Biochemist: The target is a bacterial methylated-DNA--[protein]-cysteine S-methyltransferase, a DNA repair protein, or possibly one domain of it. The binder is a nanobody, numbered sequentially rather than by an antibody scheme.

Target sequence: MKLTPFQHKVYDFVKTIPKGNTATYKEVAVAIGHPRAYRAVGNMLNRNPIIGKVPCHRVIKSNGQIGGFALGTDKKVKLLQKEGAIKSL

Starting nanobody: DVQLQASGGGSVQAGGSLRLSCVASQNVSTFWKLGWYRQVPGSQRERVALIFVDYAIYAGSVEGRFTISRDNAKNSIYLQMNNLKPEDSAVYYCRATNRNTYWGQGTQVTVSS

Modelled complex:
Amino acid sequence: MKLTPFQHKVYDFVKTIPKGNTATYKEVAVAIGHPRAYRAVGNMLNRNPIIGKVPCHRVIKSNGQIGGFALGTDKKVKLLQKEGAIKSL
Amino acid sequence: DVQLQASGGGSVQAGGSLRLSCVASQNVSTFWKLGWYRQVPGSQRERVALIFVDYAIYAGSVEGRFTISRDNAKNSIYLQMNNLKPEDSAVYYCRATNRNTYWGQGTQVTVSS
């Protein structure tokens, strides 16, 4: 499937999130120049993940909840803990 | 251990300007997020401005009046605060995040009408 310009911008930004860190869906939306499109960002990242190429698991909700369920919430939590982005407690 | 030193607070009249500075003990380019928060007594800290990569996000109440910036050569971040209002009075804290979150000591900003 061909990626839209919007999708390219989202993936390009998400690739820049370093291991051990996160961004919120709203922060991604701001970064790509579409500050109100955070729901579309979330739908895109959670519905069609490019696992292993783009660290979509590093994108979470503004309230600190992990959000999303591309590979299931348990795996996302484990990846973030392994990377040091969130604590075990 | 990372240390952040905030400064530049003070008293100004409404409509005035202040520039806050925060100096880090290590290269600020190593942090994913850098920001300014403020707190009035009895309230939780609220985010005022955030910079990540080349992007900035502001609280709605300060948008258009405040500018966050970064100077990697000086290991510093700044908050330029223009057209200050009495409701901007607070203790301002800088924050830096990589795997860990680090806070600076507060600097008091007092805006009188």

What is the site like?

Structural biologist: All structures and binding changes here are computed, not measured. The target offers a largely nonpolar patch, including F13, I17, P18, V30 and A31, beside acidic E27. From the nanobody's CDR1, W32 lies against target F13, T16, I17, P18 and N21, and both W32 and K33 hydrogen-bond to the T22 backbone. Binder K33 and framework R47 form salt bridges with E27. CDR2 covers helical residues F13, E27, V30 and A31, while CDR3 reaches target E83.

Biochemist: Round 1 makes the nanobody mutations Y55Q in CDR2 and R99N and T101S in CDR3. What happens?

Structural biologist: Computed binding goes down sharply. Y55 originally rests on target F13 and A31, R99 hydrogen-bonds to the E83 backbone, and T101 has no stable contact. The variant cannot be placed reliably. Polar glutamine may suit that nonpolar surface poorly, but its effect is not isolated.

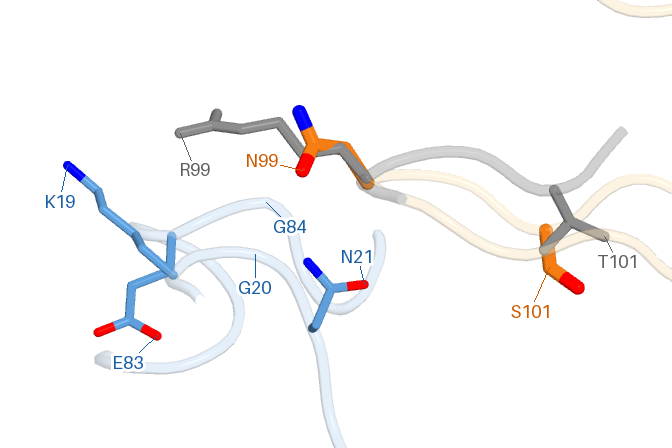
R99N and T101S are shown with target N21, E83 and G84, with old side chains gray, new ones orange and target residues blue. Each close-up shows one of several predicted models, with close polar atoms joined by dashes; the text goes by what most predictions agree on, which may be fewer bonds.

Biochemist: What about I57Y, N98S and R99D in round 2?

Structural biologist: They bring computed binding far down, with no dependable pose. In the current lead, I57 sits against target E27 and V30, and N98 grazes G20 and N21. Tyrosine may be too bulky, and aspartate could be repelled near target E83.

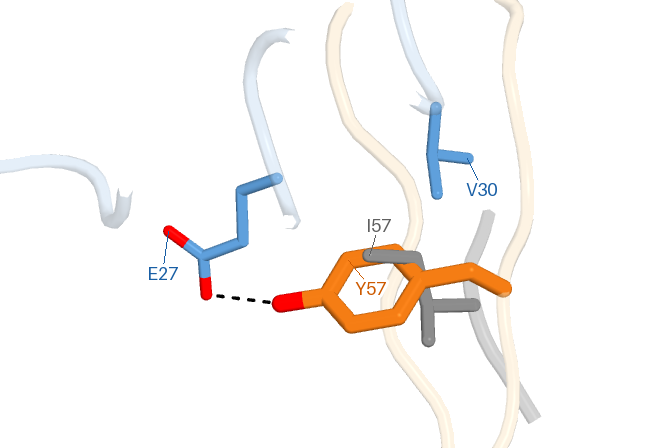
I57Y is shown with target E27 and V30.

Biochemist: Round 3 stays within CDR3, with T97D and R99F.

Structural biologist: Computed binding drops steeply. T97 only brushes target N21, and the new contacts are uncertain. Phenylalanine's side chain cannot donate a hydrogen bond to the E83 backbone, while the aspartate may be costly to strip of water.

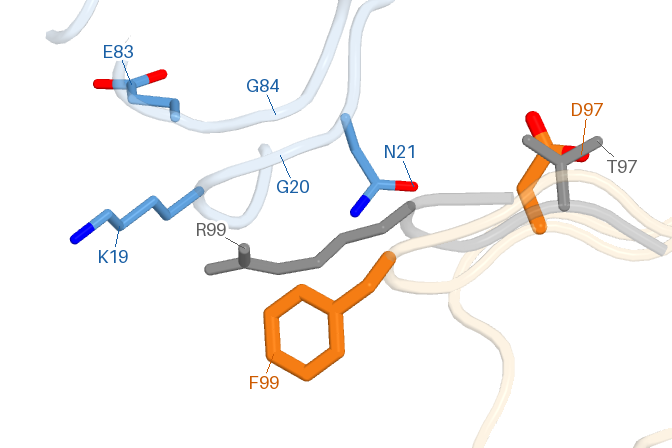
R99F and T97D appear with target G20, N21 and E83.

Biochemist: How do L50R and Y55K, both in CDR2, fare in round 4?

Structural biologist: Computed binding goes a long way down. L50 lies against target E27, so a positive charge might look attractive, yet no convincing pose emerges. Binder K33 and R47 already pair with that glutamate, and lysine probably replaces the ring on F13 and A31 poorly.

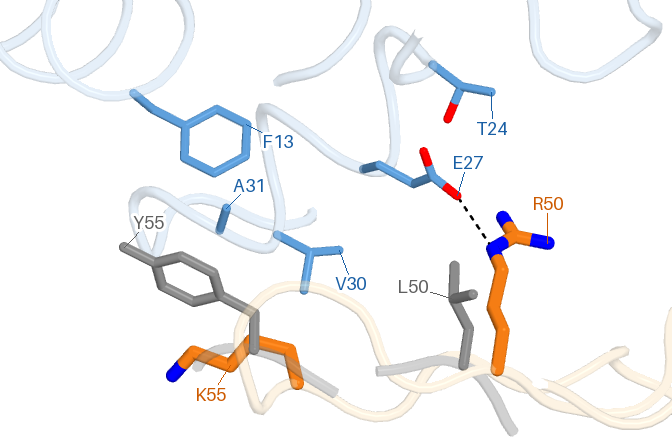
Y55K and L50R are drawn with target F13, E27 and A31.

Biochemist: Round 5 pairs T97S with R99N.

Structural biologist: Computed binding goes down, though less severely. Serine removes a methyl group near target N21, and asparagine probably cannot reach E83 as arginine does. Without a trustworthy pose, the cause stays open.

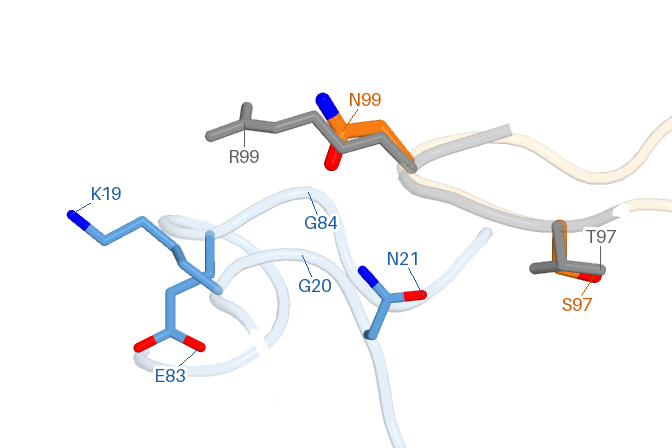
R99N and T97S are shown with target G20, N21 and E83.

Biochemist: And L50V, I57F and N98S in round 6?

Structural biologist: There is a large fall in computed binding, and the placement is unclear. Valine shortens the side chain against target E27, phenylalanine puts a rigid ring by E27 and V30, and serine trims a marginal contact. Keeping CDR2 hydrophobic may not be enough if its shape changes.

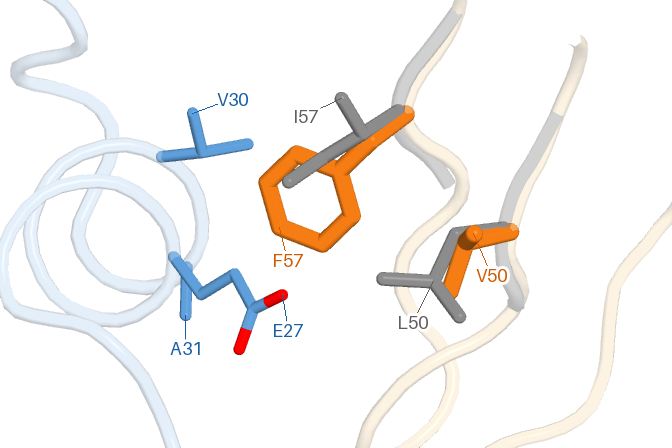
I57F and L50V are shown with target E27, V30 and A31, with the variant laid onto the earlier pose.

Biochemist: Round 7 takes Y55Q and R99N without T101S.

Structural biologist: Computed binding again goes down sharply, with no reliable pose. The loss in round 1 therefore does not require T101S. Giving up tyrosine's packing on target F13 and A31 along with arginine's bond to E83 is a plausible cause.

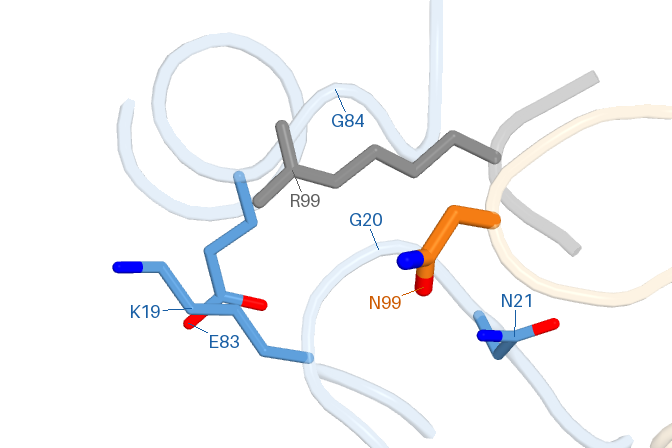
R99N appears with target N21, E83 and G84.

Biochemist: What do F52Y, Y55F and R99K do in round 8?

Structural biologist: Conservative as they are, computed binding falls heavily. Binder F52, which touches target F13 and E27, gains a hydroxyl, Y55 loses one, and lysine keeps the charge near E83 with less reach. The fit around F13 may be tight, but the variant's contacts are unresolved.

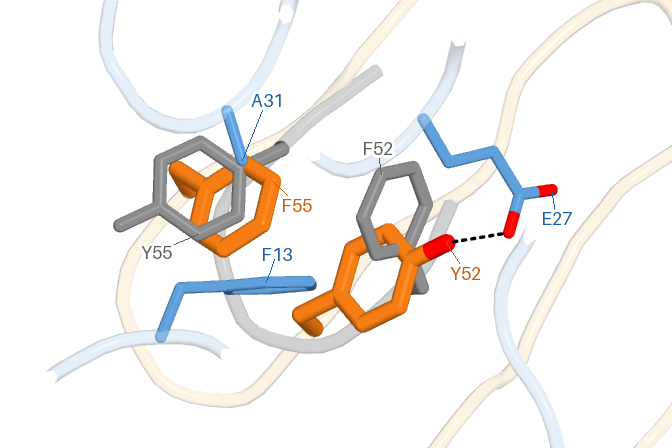
Y55F and F52Y are drawn with target F13, E27 and A31.

Biochemist: Round 9 brings F52N and V53S in CDR2, with N100Q in CDR3.

Structural biologist: Computed binding goes down, so the starting design remains the current lead. Of these residues, only F52 has steady target contacts. Losing its ring against F13 and E27 is the likeliest explanation, although there is no firm pose to support it.

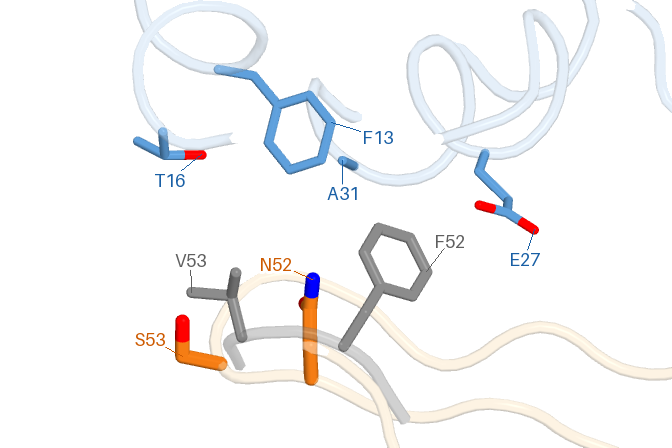
F52N and V53S are shown with target F13, T16 and E27.

Biochemist: Round 10 combines I57M with R99N.

Structural biologist: Computed binding goes up, and this becomes the current lead. M57 keeps isoleucine's contacts with target E27 and V30 and adds K26, perhaps because its flexible chain follows the helix. N99 trades the E83 bond for hydrogen bonding to target N21, partly through its own backbone. R99N also occurs in losing variants, which points toward methionine, but neither mutation appears alone.

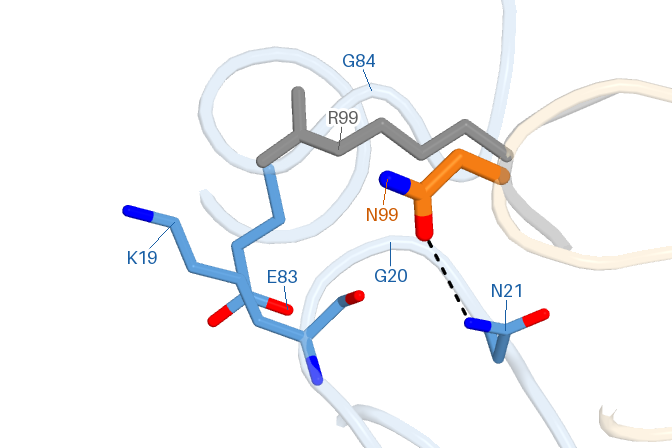
R99N is drawn with target G20, N21 and E83.

Biochemist: On that background, round 11 adds K33Y, Y55L and N98T.

Structural biologist: Computed binding drops steeply, leaving no credible pose. Tyrosine cannot reproduce K33's salt bridge to target E27. In the current lead, Y55 touches A31 and hydrogen-bonds to its backbone, a bond leucine's side chain cannot make, while N98 merely skims N21. I suspect the lost charge matters most.

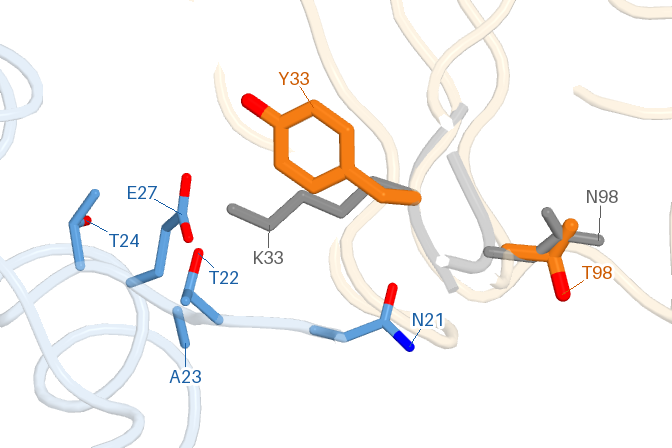
K33Y and N98T appear with target N21, T22 and E27, with the variant superimposed on the earlier pose.

Biochemist: What comes of L50M, Y55L and T97R in round 12?

Structural biologist: Computed binding goes down. M50 still meets target E27, and L55 touches A31 but loses the backbone hydrogen bond. R97 gains one to the G20 backbone, while binder F52 picks up A31 and V53 settles against F13. The lost tyrosine may outweigh these gains, since added contacts do not guarantee improvement.

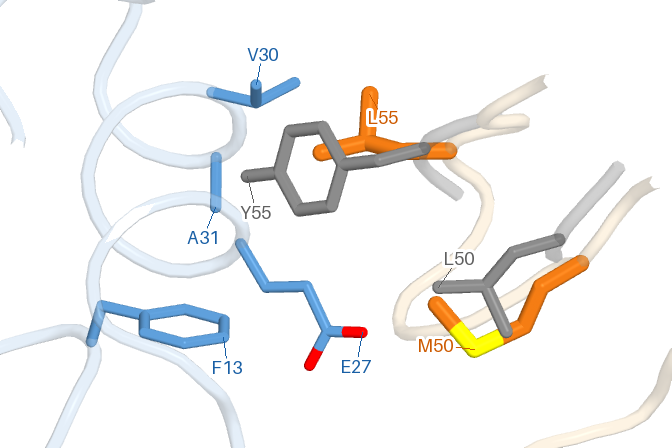
Y55L and L50M are shown with target F13, E27 and A31.

Biochemist: Round 13 has D54K in CDR2 and T101S in CDR3.

Structural biologist: Computed binding goes far down. Neither position steadily touches the target before or after, though binder N99 loses a hydrogen bond to N21. The charge reversal might act indirectly, but the contacts do not explain so large a drop.

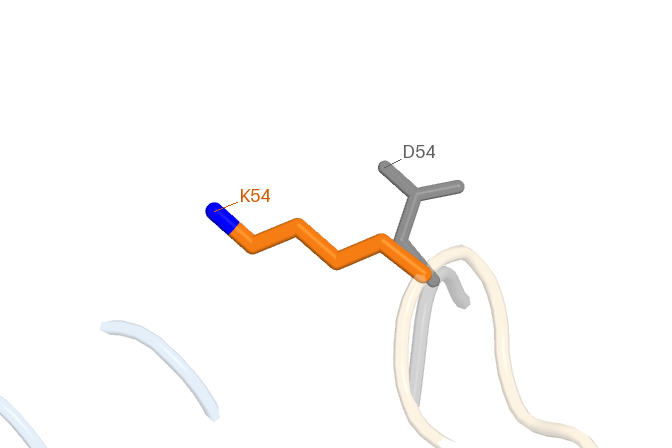
D54K is shown with the old binder laid onto the new pose and no target residue close enough to draw.

Biochemist: How about W32F, F52H and Y55F in round 14?

Structural biologist: Computed binding falls sharply, and the nanobody has no well-defined position. Phenylalanine probably cannot span tryptophan's broad footprint from target F13 to N21. Histidine also makes position 52 more polar beside F13, and position 55 loses its hydroxyl near A31. Any of these could contribute.

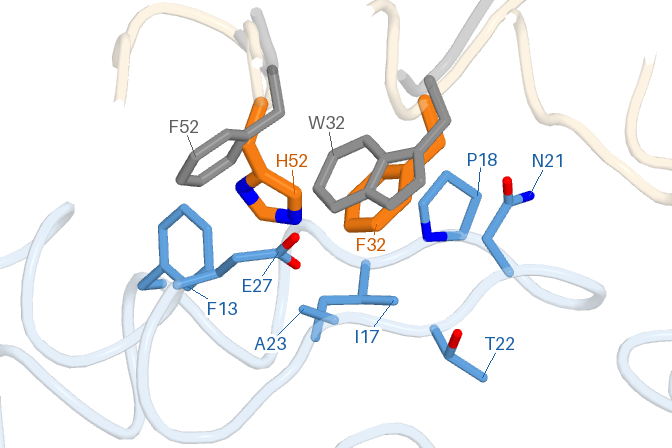
W32F and F52H appear with target F13, I17, P18, N21 and E27.

Biochemist: Round 15 makes V53G and A56T in CDR2, plus T101S.

Structural biologist: Computed binding goes up, and all three join the current lead. G53 gives up valine's faint contact with target F13, T56 now grazes V30, and S101 still has no steady partner. Elsewhere, binder N98 gains a hydrogen bond to N21, N99 keeps only its backbone bond there, and Y55 loses its bond to A31. The loops may be settling differently, but no single mutation can take the credit.

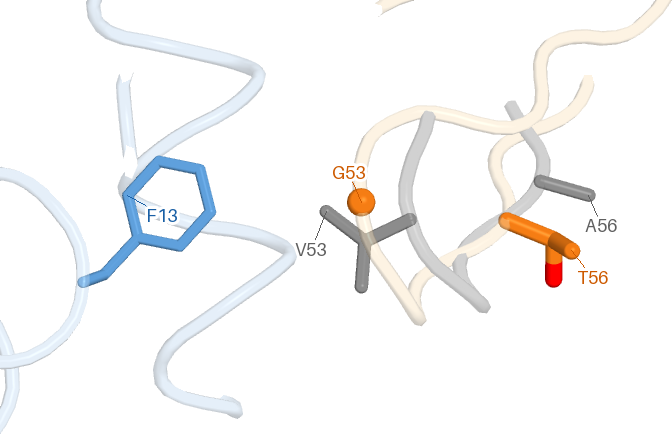
A56T and V53G are drawn with target F13.

Biochemist: What happens with T56A, M57I and T97S in round 16?

Structural biologist: Computed binding goes down. A56 still grazes target V30, but I57 loses E27 while keeping K26 and V30, and S97 no longer brushes N21. Binder F52 also loses V30, and N98 and N99 lose their bonds to N21. These small mutations seem to loosen both CDR2 and CDR3.

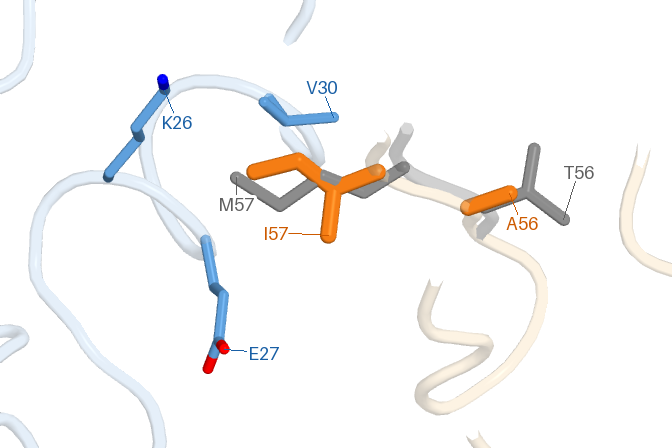
M57I and T56A are shown with target K26, E27 and V30.

Biochemist: Which design is best overall?

Structural biologist: The one from round 15, carrying V53G, A56T, I57M, R99N and T101S. Its computed binding is far above the starting design's, and its predicted interface is moderately confident.

Final nanobody: DVQLQASGGGSVQAGGSLRLSCVASQNVSTFWKLGWYRQVPGSQRERVALIFGDYTMYAGSVEGRFTISRDNAKNSIYLQMNNLKPEDSAVYYCRATNNNSYWGQGTQVTVSS

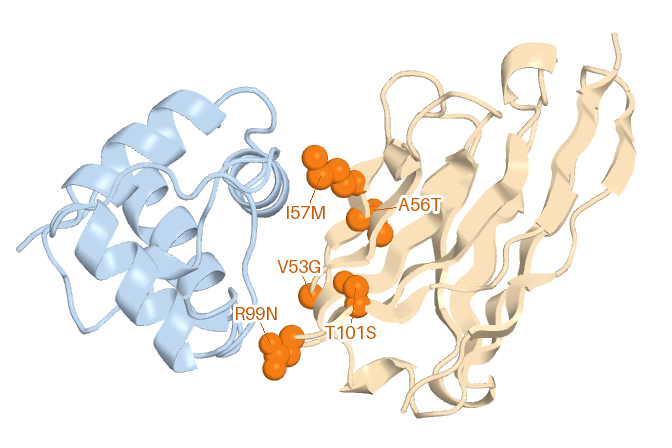
The final complex shows the target in pale blue and the binder in pale orange, with side chains that differ from the start as orange spheres.

Biochemist: So what does this target want from a binder?

Structural biologist: The predictions favor aromatic cover around target F13: binder W32 extending across I17 and P18, F52 reaching E27 and V30, and Y55 reaching A31. Around target E27, they favor positive K33 and R47 with aliphatic L50. Flexible, nonpolar methionine at binder position 57 suits the helix at K26, E27 and V30. Alongside it, neutral polar N98 and N99 hydrogen-bond to target N21.

They disfavor combinations that replace those aromatics, remove K33's charge, put rings at 57, or add positive charge at 50, 54 or 55 or negative charge at 97 or 99. Because every round changes several residues, each single-position preference remains an inference.